Changing a nanobody's side chains against a DUF2283 domain

The target is a DUF2283 domain-containing protein from the Bacteroidota/Chlorobiota group: MKFNYDKETDALYINFIDEPGVDSFEMAPDYIVDVDATGRVLGLEVLNVKKKFNFDSIIFNSLPVKDVQFVGQPI

The starting binder is a nanobody (VHH): QVQLVESGGGLVQAGGSLRLSCAASGSNVSISDAGWYRQAPGKQRELVAAITTSGTLYYADSVKGRFTLSRDNAKNTVYLQMNSLKPEDTAVYYCNVKAGLRYWGQGTQVTVSS

This is the structural model for those sequences.
């Protein structure tokens, strides 16, 4: 699972499955679902993220993740 | 709103080459992923080549080693270099681009004669 934040557009893309997409739809204002040819959800794009979420911390509760990496990001 | 303009299709003899282009235009366009699909008459649309948001490249087995997908982010343009073309490559080629929403091009005809 990858999280990609674009500072220029204030958009967060959460990629569940790294495969080619064919369609997208806005499931709610600022929430865009990306799908493949079979209708499988590949990811979720969230717009205007700083107005919606606090990014100062992320809390994992019982998430079965073995490794977390922060890549390509000078602060 | 994003508009896609496809170009570079046409008629070519087997063994020849074509380069397809898909240019995205509109306000604040930023392509996050892109691909090329094709559809022959009476057949379903199939994936030819794509680059995902993570930068992973996919090629259909039938085009591996012959087709190369590339993009120029400064021009918001996606390319498909098609070499060693075969008659079975004859189809309408569609680009698909994610720029917030997903967009399809109108299609460009590629015809490969023997």
């Amino acid at each position: 699972m990858k999280f990609n934040y674009d500072k220029e557009t204030d958009a967060l893309y959460i990629n569940f499955i790294d495969e080619p997409g064919v369609d997208s739809f806005e499931m709610a204002p600022d929430y865009i679902v990306d799908v493949d040819a079979t209708g499988r959800v590949l990811g979720l794009e969230v717009l205007n993220v700083k107005k919606k979420f606090n990014f100062d911390s992320i809390i994992f509760n019982s998430l079965p993740v073995k490794d977390v990496q922060f890549v390509g990001q000078p602060i | 709103q994003v508009q896609l303009v496809e170009s570079g299709g046409g008629l070519v003899q087997a063994g020849g080459s074509l380069r397809l282009s898909c240019a995205a235009s509109g306000s604040n366009v930023s392509i996050s992923d892109a691909g090329w699909y094709r559809q022959a008459p009476g057949k379903q649309r199939e994936l030819v080549a794509a680059i995902t948001t993570s930068g992973t490249l996919y090629y259909a087995d039938s085009v591996k080693g012959r087709f190369t997908l590339s993009r120029d982010n400064a021009k918001n343009t996606v390319y498909l270099q098609m070499n060693s073309l075969k008659p079975e490559d004859t189809a309408v080629y569609y680009c698909n681009v994610k720029a917030g929403l997903r967009y399809w091009g109108q299609g460009t005809q590629v015809t490969v004669s023997s």

The site spans a target loop, Asp18 to Gly21, and nearby strands bearing Tyr13, Val22, Ile32 and the acidic Glu26, Asp34 and Glu45. The binder meets it with its CDR loops and part of its framework. Numbering is sequential along each chain, with no antibody scheme. All structures and binding outcomes here are predictions from modelled interfaces, not measurements. Each trial alters the reference, meaning the best design so far.

1. The first change is p.Thr52Asp in CDR2, where the threonine hydrogen-bonds to target Asp18 and rests against Asp18, Glu19 and Pro20. In this variant, the predicted interaction with the target is greatly weakened, and the starting design stays the reference. The variant cannot be placed reliably. A carboxylate beside two acidic target residues probably brings repulsion where the hydroxyl offered a hydrogen bond.

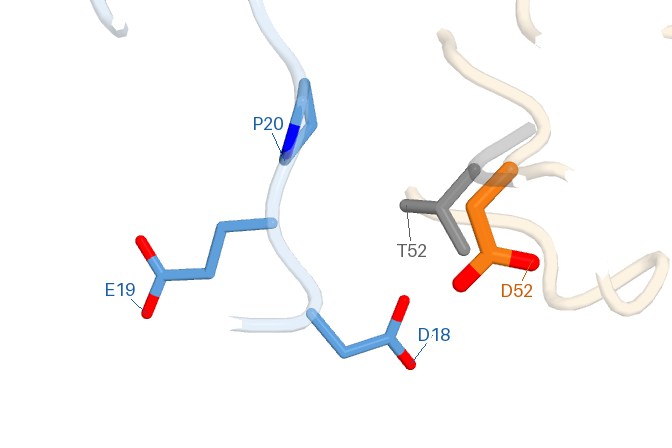
Binder p.Thr52Asp near target Asp18, Glu19 and Pro20, laid onto the earlier pose, with the old side chain gray, the new one orange and target residues blue. Only one of the repeated predictions is pictured each time, with dashes for its possible hydrogen bonds; only those that persist from model to model count as bonds in the text.

2. In CDR3, p.Leu101Arg replaces a leucine lying against target Ile32. When it is introduced, the modelled complex is tighter, and the variant becomes the reference. Arginine keeps the Ile32 contact and adds a salt bridge to target Glu26, while binder Ser30 and Ser54 gain hydrogen bonds to target Asp6 and Lys2. Its long stem seems to do the leucine's job while its tip reaches a nearby acid.

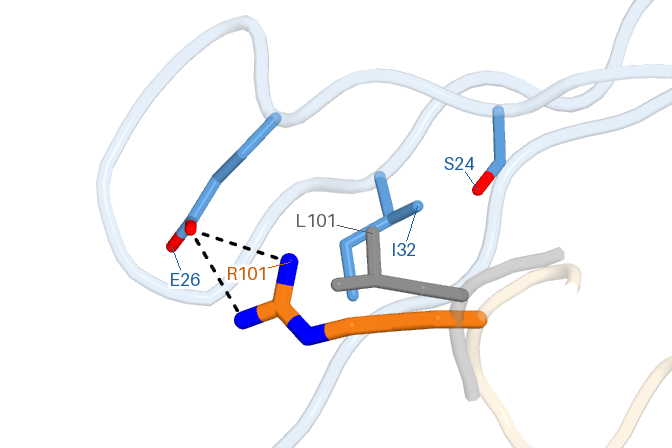
Binder p.Leu101Arg with target Ser24, Glu26 and Ile32.

3. This trial combines p.Asn96Ser, p.Gly100Arg and p.Arg102Lys in CDR3. Asn96 hydrogen-bonds to the target's Val22 backbone, and Gly100 grazes its Glu45. Arg102 lies along target Gly21 to Ser24, with hydrogen bonds at both ends and a salt bridge to Asp34. The variant is dropped, as it is predicted to bind much worse. No dependable pose emerges. The changes cannot be separated, but adding and conserving positive charge is evidently not enough.

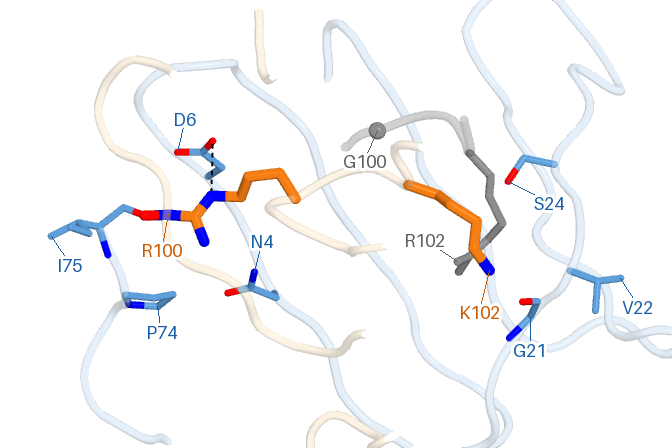
Binder p.Arg102Lys and p.Gly100Arg, with target residues including Asp6, Gly21, Val22 and Ser24.

4. Next come p.Ala50Asn and p.Thr52Tyr. Ala50 touches target Pro20, and Thr52 holds the same loop through its bond to Asp18. These CDR2 changes in the binder sharply weaken predicted binding and are discarded. The model finds no convincing placement. Both side chains grow, so crowding against the target loop is plausible.

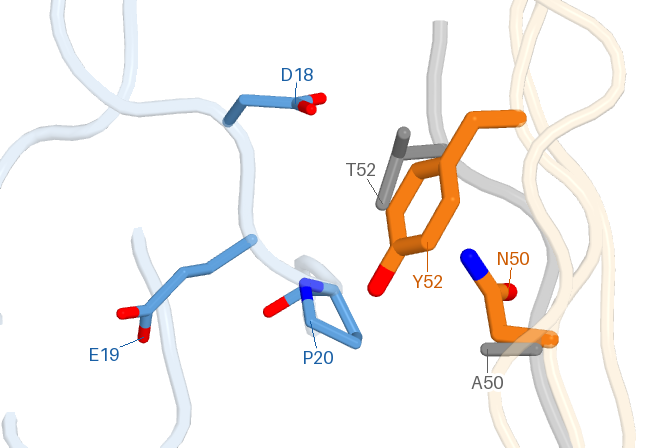
Binder p.Thr52Tyr and p.Ala50Asn, laid onto the earlier pose beside target Asp18, Glu19 and Pro20.

5. Here p.Asn28Ser, p.Thr52Asn and p.Arg102Gly touch all three CDRs. Asn28 only brushes target Glu8 and Thr9, whereas Thr52 bonds to target Asp18 and Arg102 pairs with target Asp34. Relative to the reference, predicted binding deteriorates severely, so none is kept. The pose is uncertain. Losing the whole Arg102 side chain is a likely contributor, though this trial does not isolate it.

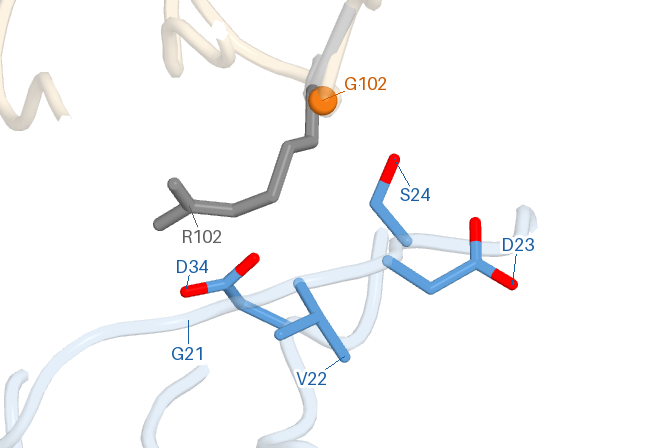
Binder p.Arg102Gly, laid onto the earlier pose beside target Gly21 to Ser24 and Asp34.

6. The changes are p.Tyr58Phe in CDR2 and p.Lys98Arg in CDR3. Tyr58 covers target Glu19 and Pro20 and hydrogen-bonds to the Asp18 backbone. Lys98 contacts target Tyr13 and Asp34 and forms a salt bridge with Glu45. In this variant, the computed interaction is strengthened, and both changes enter the reference. Phe58 keeps the ring contacts without the hydrogen bond, and Arg98 keeps the lysine's partners. Binder Ser54 and Asn96 lose their bonds to target Asp18 and Val22, so the contacts do not explain the gain.

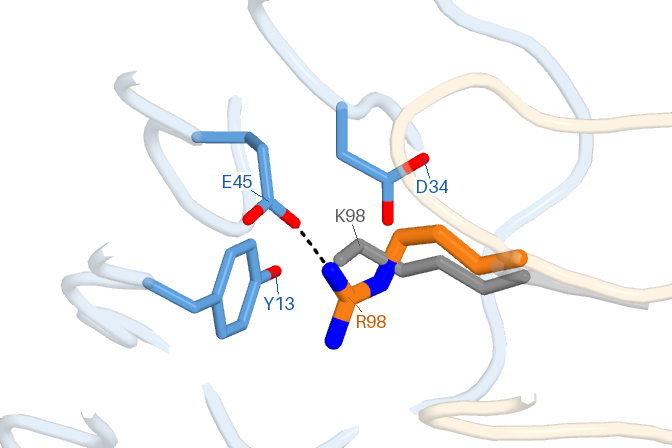
Binder p.Lys98Arg with target Tyr13, Asp34 and Glu45.

7. This trial makes p.Thr52Leu, p.Phe58Asp and p.Arg98Tyr. Thr52 bonds to target Asp18, Phe58 covers target Glu19 and Pro20, and Arg98 pairs with target Glu45. When they are introduced, the predicted complex is far weaker, and the reference stands. No trustworthy pose is found. A hydroxyl and a positive charge disappear while an acid arrives beside Glu19, and any of these could hurt.

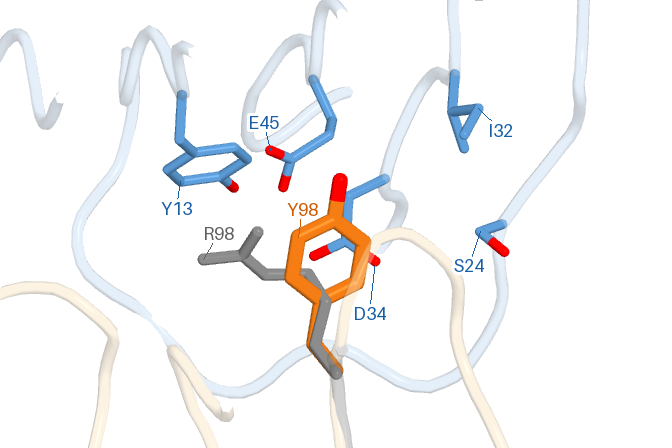
Binder p.Arg98Tyr, laid onto the earlier pose among target Tyr13, Ile32, Asp34 and Glu45.

8. Now p.Ser30Asn, p.Phe58Ser and p.Asn96Lys come together. Ser30 hydrogen-bonds to target Asp6, Phe58 lies over target Glu19 and Pro20, and Asn96 skims target Gly21 and Val22. The variant is dropped, with binding predicted to be worse. The binder shifts, Asn30 and Lys96 find no lasting partner, and Ser58 reaches only Pro20. Binder Ser54 regains its bond to target Asp18 as Thr56 loses its own. Removing the ring may loosen the hold on this loop, although the other changes could share the blame.

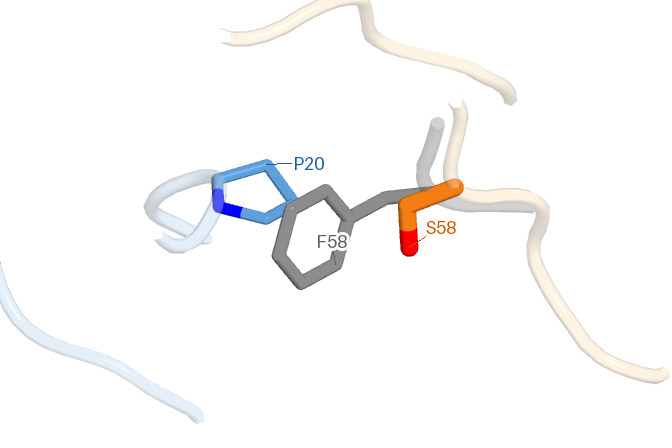
Binder p.Phe58Ser beside target Pro20, with the old binder laid onto the new pose.

9. The single change p.Arg98Met replaces the arginine that touches target Tyr13 and Asp34 and pairs with Glu45. This CDR3 change in the binder greatly weakens predicted binding and is not kept. Methionine touches only Glu45, without a salt bridge. A long neutral chain apparently cannot replace a cation between two acids, and losing the Tyr13 contact may add to the cost.

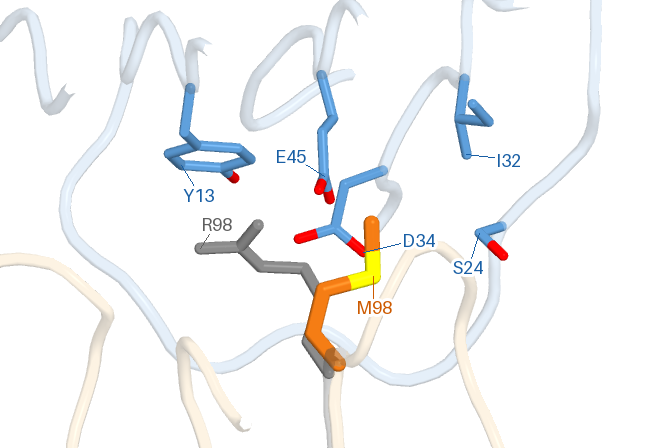
Binder p.Arg98Met with target Tyr13, Ile32, Asp34 and Glu45.

10. With p.Gly100Gln, a side chain appears where glycine only grazes target Ile32 and Glu45. Relative to the reference, predicted binding improves, and the change is carried forward. Glutamine hydrogen-bonds to target Thr9 and rests against target Glu45 and Leu47. Binder Ser54 and Asn96 recover their bonds to target Asp18 and Val22, while Ser30 loses its bond to target Asp6. The glutamine probably helps by filling unused space with a chain whose amide finds a partner.

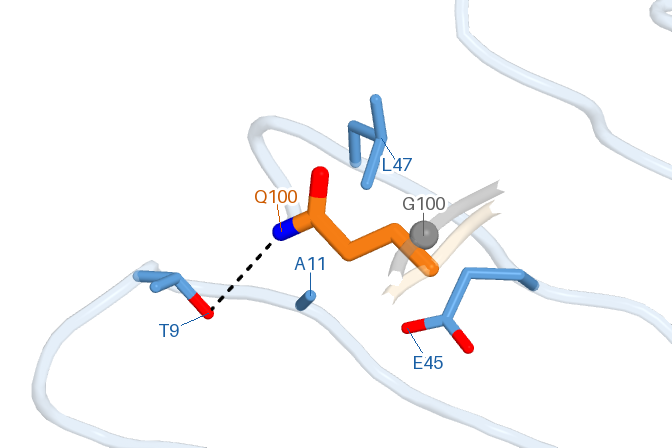
Binder p.Gly100Gln with target Thr9, Ala11, Glu45 and Leu47.

11. Together, p.Arg98Lys, p.Gln100Gly and p.Arg101Leu restore the starting CDR3. The outgoing residues engage target Glu45, Thr9 and Glu26, respectively. In this variant, the predicted interaction is greatly weakened, and the reference is retained. Lys98 still pairs with Glu45, but Gly100 and Leu101 make only glancing contact. Losing the Thr9 bond and the Glu26 salt bridge fits the gains seen when Gln100 and Arg101 were each introduced alone.

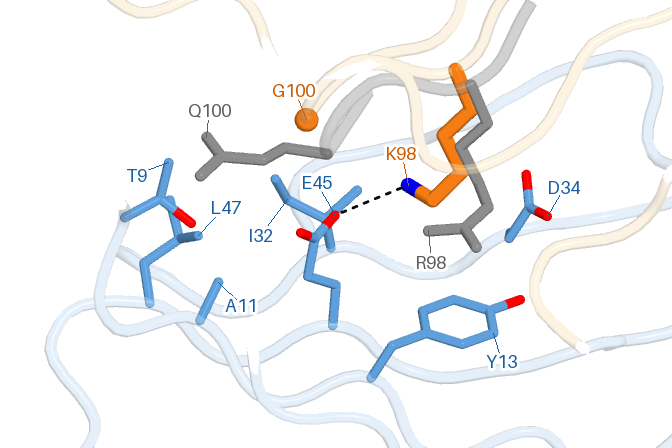
Binder p.Arg98Lys and p.Gln100Gly with target Thr9, Tyr13, Asp34, Glu45 and Leu47.

12. At the base of CDR3, p.Asn96Phe replaces the amide that hydrogen-bonds to the target's Val22 backbone. When it is introduced, the modelled complex is much weaker, and the change is rejected. The binder has no reliable placement. An earlier reference lacked this bond, so the bulk of a rigid ring against the target's main chain may matter more than the lost bond.

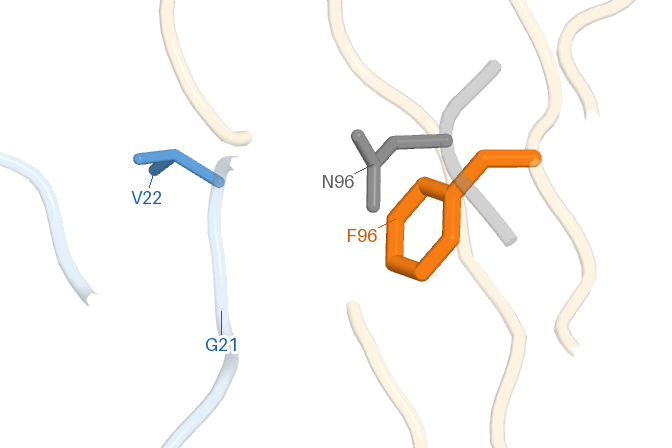
Binder p.Asn96Phe beside target Gly21 and Val22.

13. In CDR1, p.Asp33Glu lengthens an acid that sits near another, target Asp34. The variant shows no real gain or loss in predicted binding, so the reference stays. Glu33 remains close to Asp34, and a few contacts shift elsewhere. The extra methylene presumably leaves the repulsion much as it was.

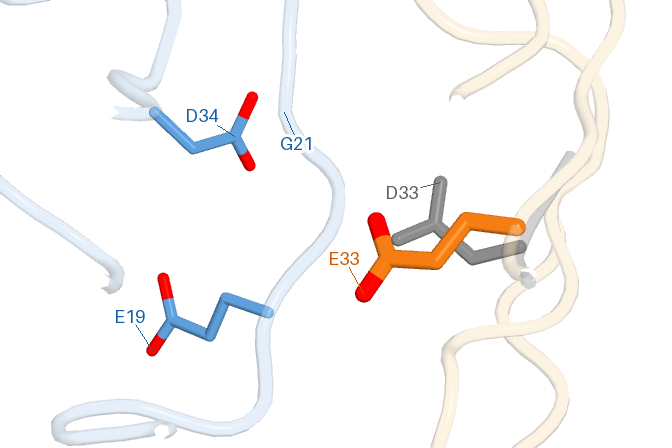
Binder p.Asp33Glu with target Glu19, Gly21 and Asp34.

14. This trial joins p.Ala50Leu, p.Ser54Pro and p.Arg102Ile. Ala50 touches target Pro20, Ser54 hydrogen-bonds to target Lys2 and Asp18, and Arg102 follows the target's Val22 strand and pairs with Asp34. These CDR2 and CDR3 changes in the binder severely weaken predicted binding and are set aside. No credible pose results. Added bulk, a lost hydroxyl and a lost charge are all possible causes.

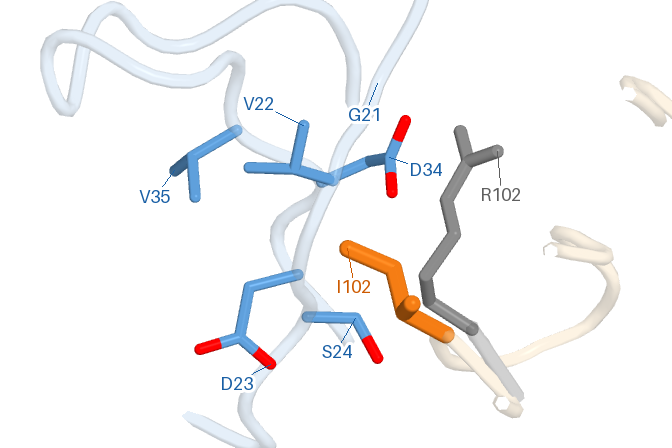
Binder p.Arg102Ile, laid onto the earlier pose beside target Gly21 to Ser24, Asp34 and Val35.

15. Here p.Ser54Pro is paired with p.Arg102Trp, replacing the serine bonded to target Lys2 and Asp18 and the arginine paired with target Asp34. Relative to the reference, predicted binding deteriorates sharply, and neither is kept. Pro54 touches both partners without hydrogen bonds. Trp102 preserves the contacts along target Gly21 to Asp23 and the backbone bond to Ser24, but not the salt bridge. Although binder Arg98 now pairs with Asp34, surface contact seems a poor substitute for the lost polar bonds.

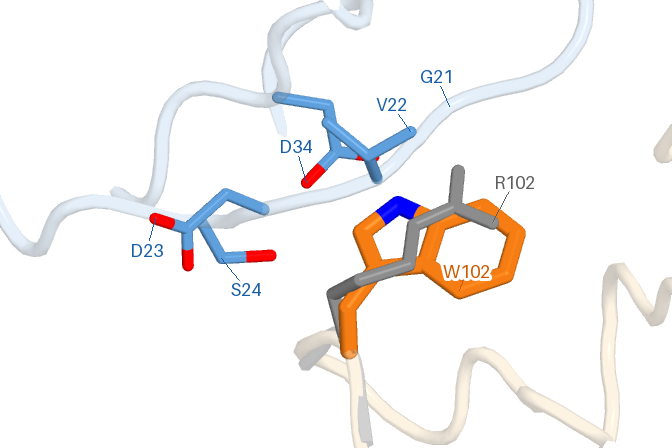
Binder p.Arg102Trp with target Gly21 to Ser24 and Asp34.

16. The changes are p.Asp33Glu, p.Thr53Ser and p.Ala99Met. Asp33 lies near target Asp34, Thr53 brushes target Asn4 and Tyr13, and Ala99 has no consistent partner. In this variant, the predicted interaction is strengthened, and all three enter the reference. Glu33 still faces a like charge, Ser53 just reaches Tyr13, and Met99 makes no lasting contact, so the contacts leave the gain unexplained. Since p.Asp33Glu alone was neutral, the other changes or the combination presumably account for it.

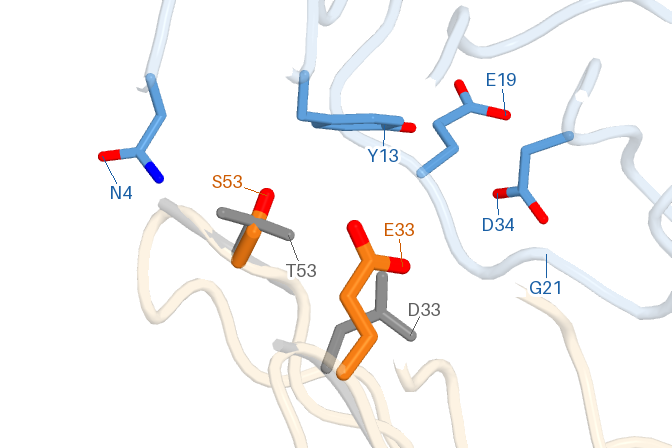
Binder p.Asp33Glu and p.Thr53Ser with target Asn4, Tyr13, Glu19 and Asp34.

17. On its own, p.Arg102Leu replaces the arginine that runs along target Gly21 to Ser24, bonding to the Gly21 backbone and pairing with Asp34. When it is introduced, the predicted complex is far weaker, and the reference holds. The pose becomes unreliable. This isolated change suggests that the position needs arginine's reach and charged, hydrogen-bonding tip, in keeping with the combinations containing Lys, Gly, Ile or Trp here.

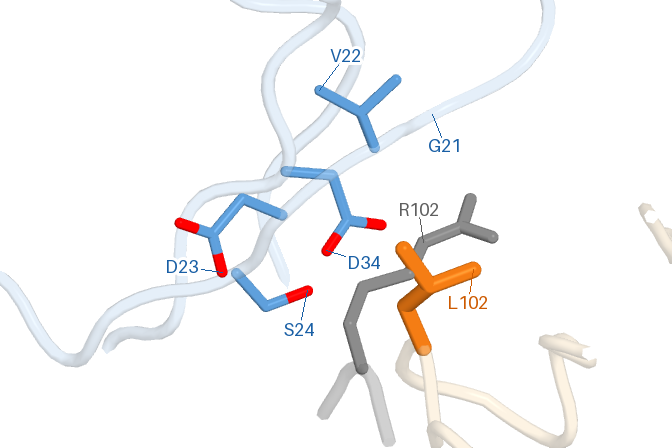
Binder p.Arg102Leu with target Gly21 to Ser24 and Asp34.

18. The pair p.Arg98Phe and p.Arg101Lys replaces the arginines that form salt bridges with target Glu45 and Glu26. The variant is dropped because it is predicted to bind worse. Phe98 touches target Tyr13, Asp34 and Glu45, while Lys101 only grazes target Ser24 and Ile32. Both salt bridges vanish, the likely cause. The decline is milder than with Met98, perhaps because the ring keeps more contact.

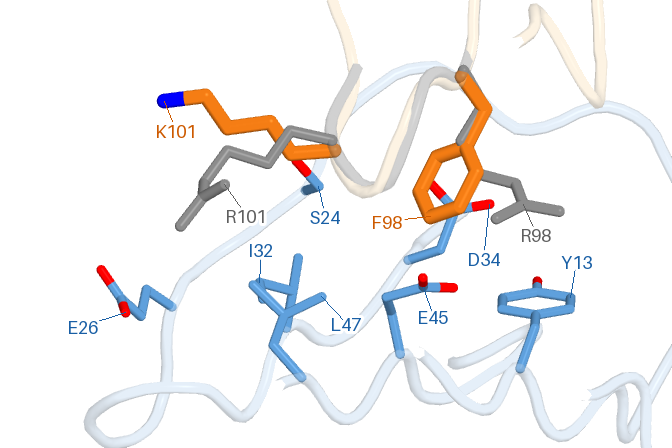
Binder p.Arg98Phe and p.Arg101Lys with target Tyr13, Glu26, Ile32, Asp34 and Glu45.

The best design overall comes from trial 16 and carries p.Asp33Glu, p.Thr53Ser, p.Tyr58Phe, p.Lys98Arg, p.Ala99Met, p.Gly100Gln and p.Leu101Arg. It has a confidently modelled interface and is predicted to bind far better than the start.

Its sequence is: QVQLVESGGGLVQAGGSLRLSCAASGSNVSISEAGWYRQAPGKQRELVAAITSSGTLFYADSVKGRFTLSRDNAKNTVYLQMNSLKPEDTAVYYCNVRMQRRYWGQGTQVTVSS

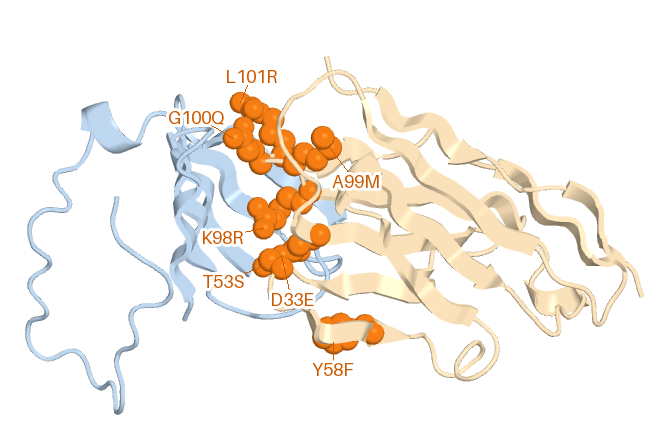
The final complex, with the target pale blue, the binder pale orange and side chains that differ from the start as orange spheres.

Against this target, the predictions favor a CDR3 that meets each acid with a well-placed cation: binder Arg98 at Glu45, Arg101 at Glu26 and Arg102 at Asp34. Lysine also makes the salt bridge from position 98, but no variant with lysine at 101 or 102 fares well. Binder Gln100 adds a useful polar contact with target Thr9.

Along the target's Asp18 to Val22 stretch, the predictions favor compact binder residues: Thr52 bonding to Asp18, Asn96 bonding to the Val22 backbone and, on evidence from combined changes only, Ala50 against Pro20. An aromatic ring at binder position 58 appears to suit Glu19 and Pro20 and needs no hydroxyl. Binder Thr56 and the framework's Tyr37, Leu47 and Trp104 also line this stretch, though none was varied. The changes to avoid are an acid at binder position 52, a bulky ring at 96, and neutral replacements for the charges at 98 and 102.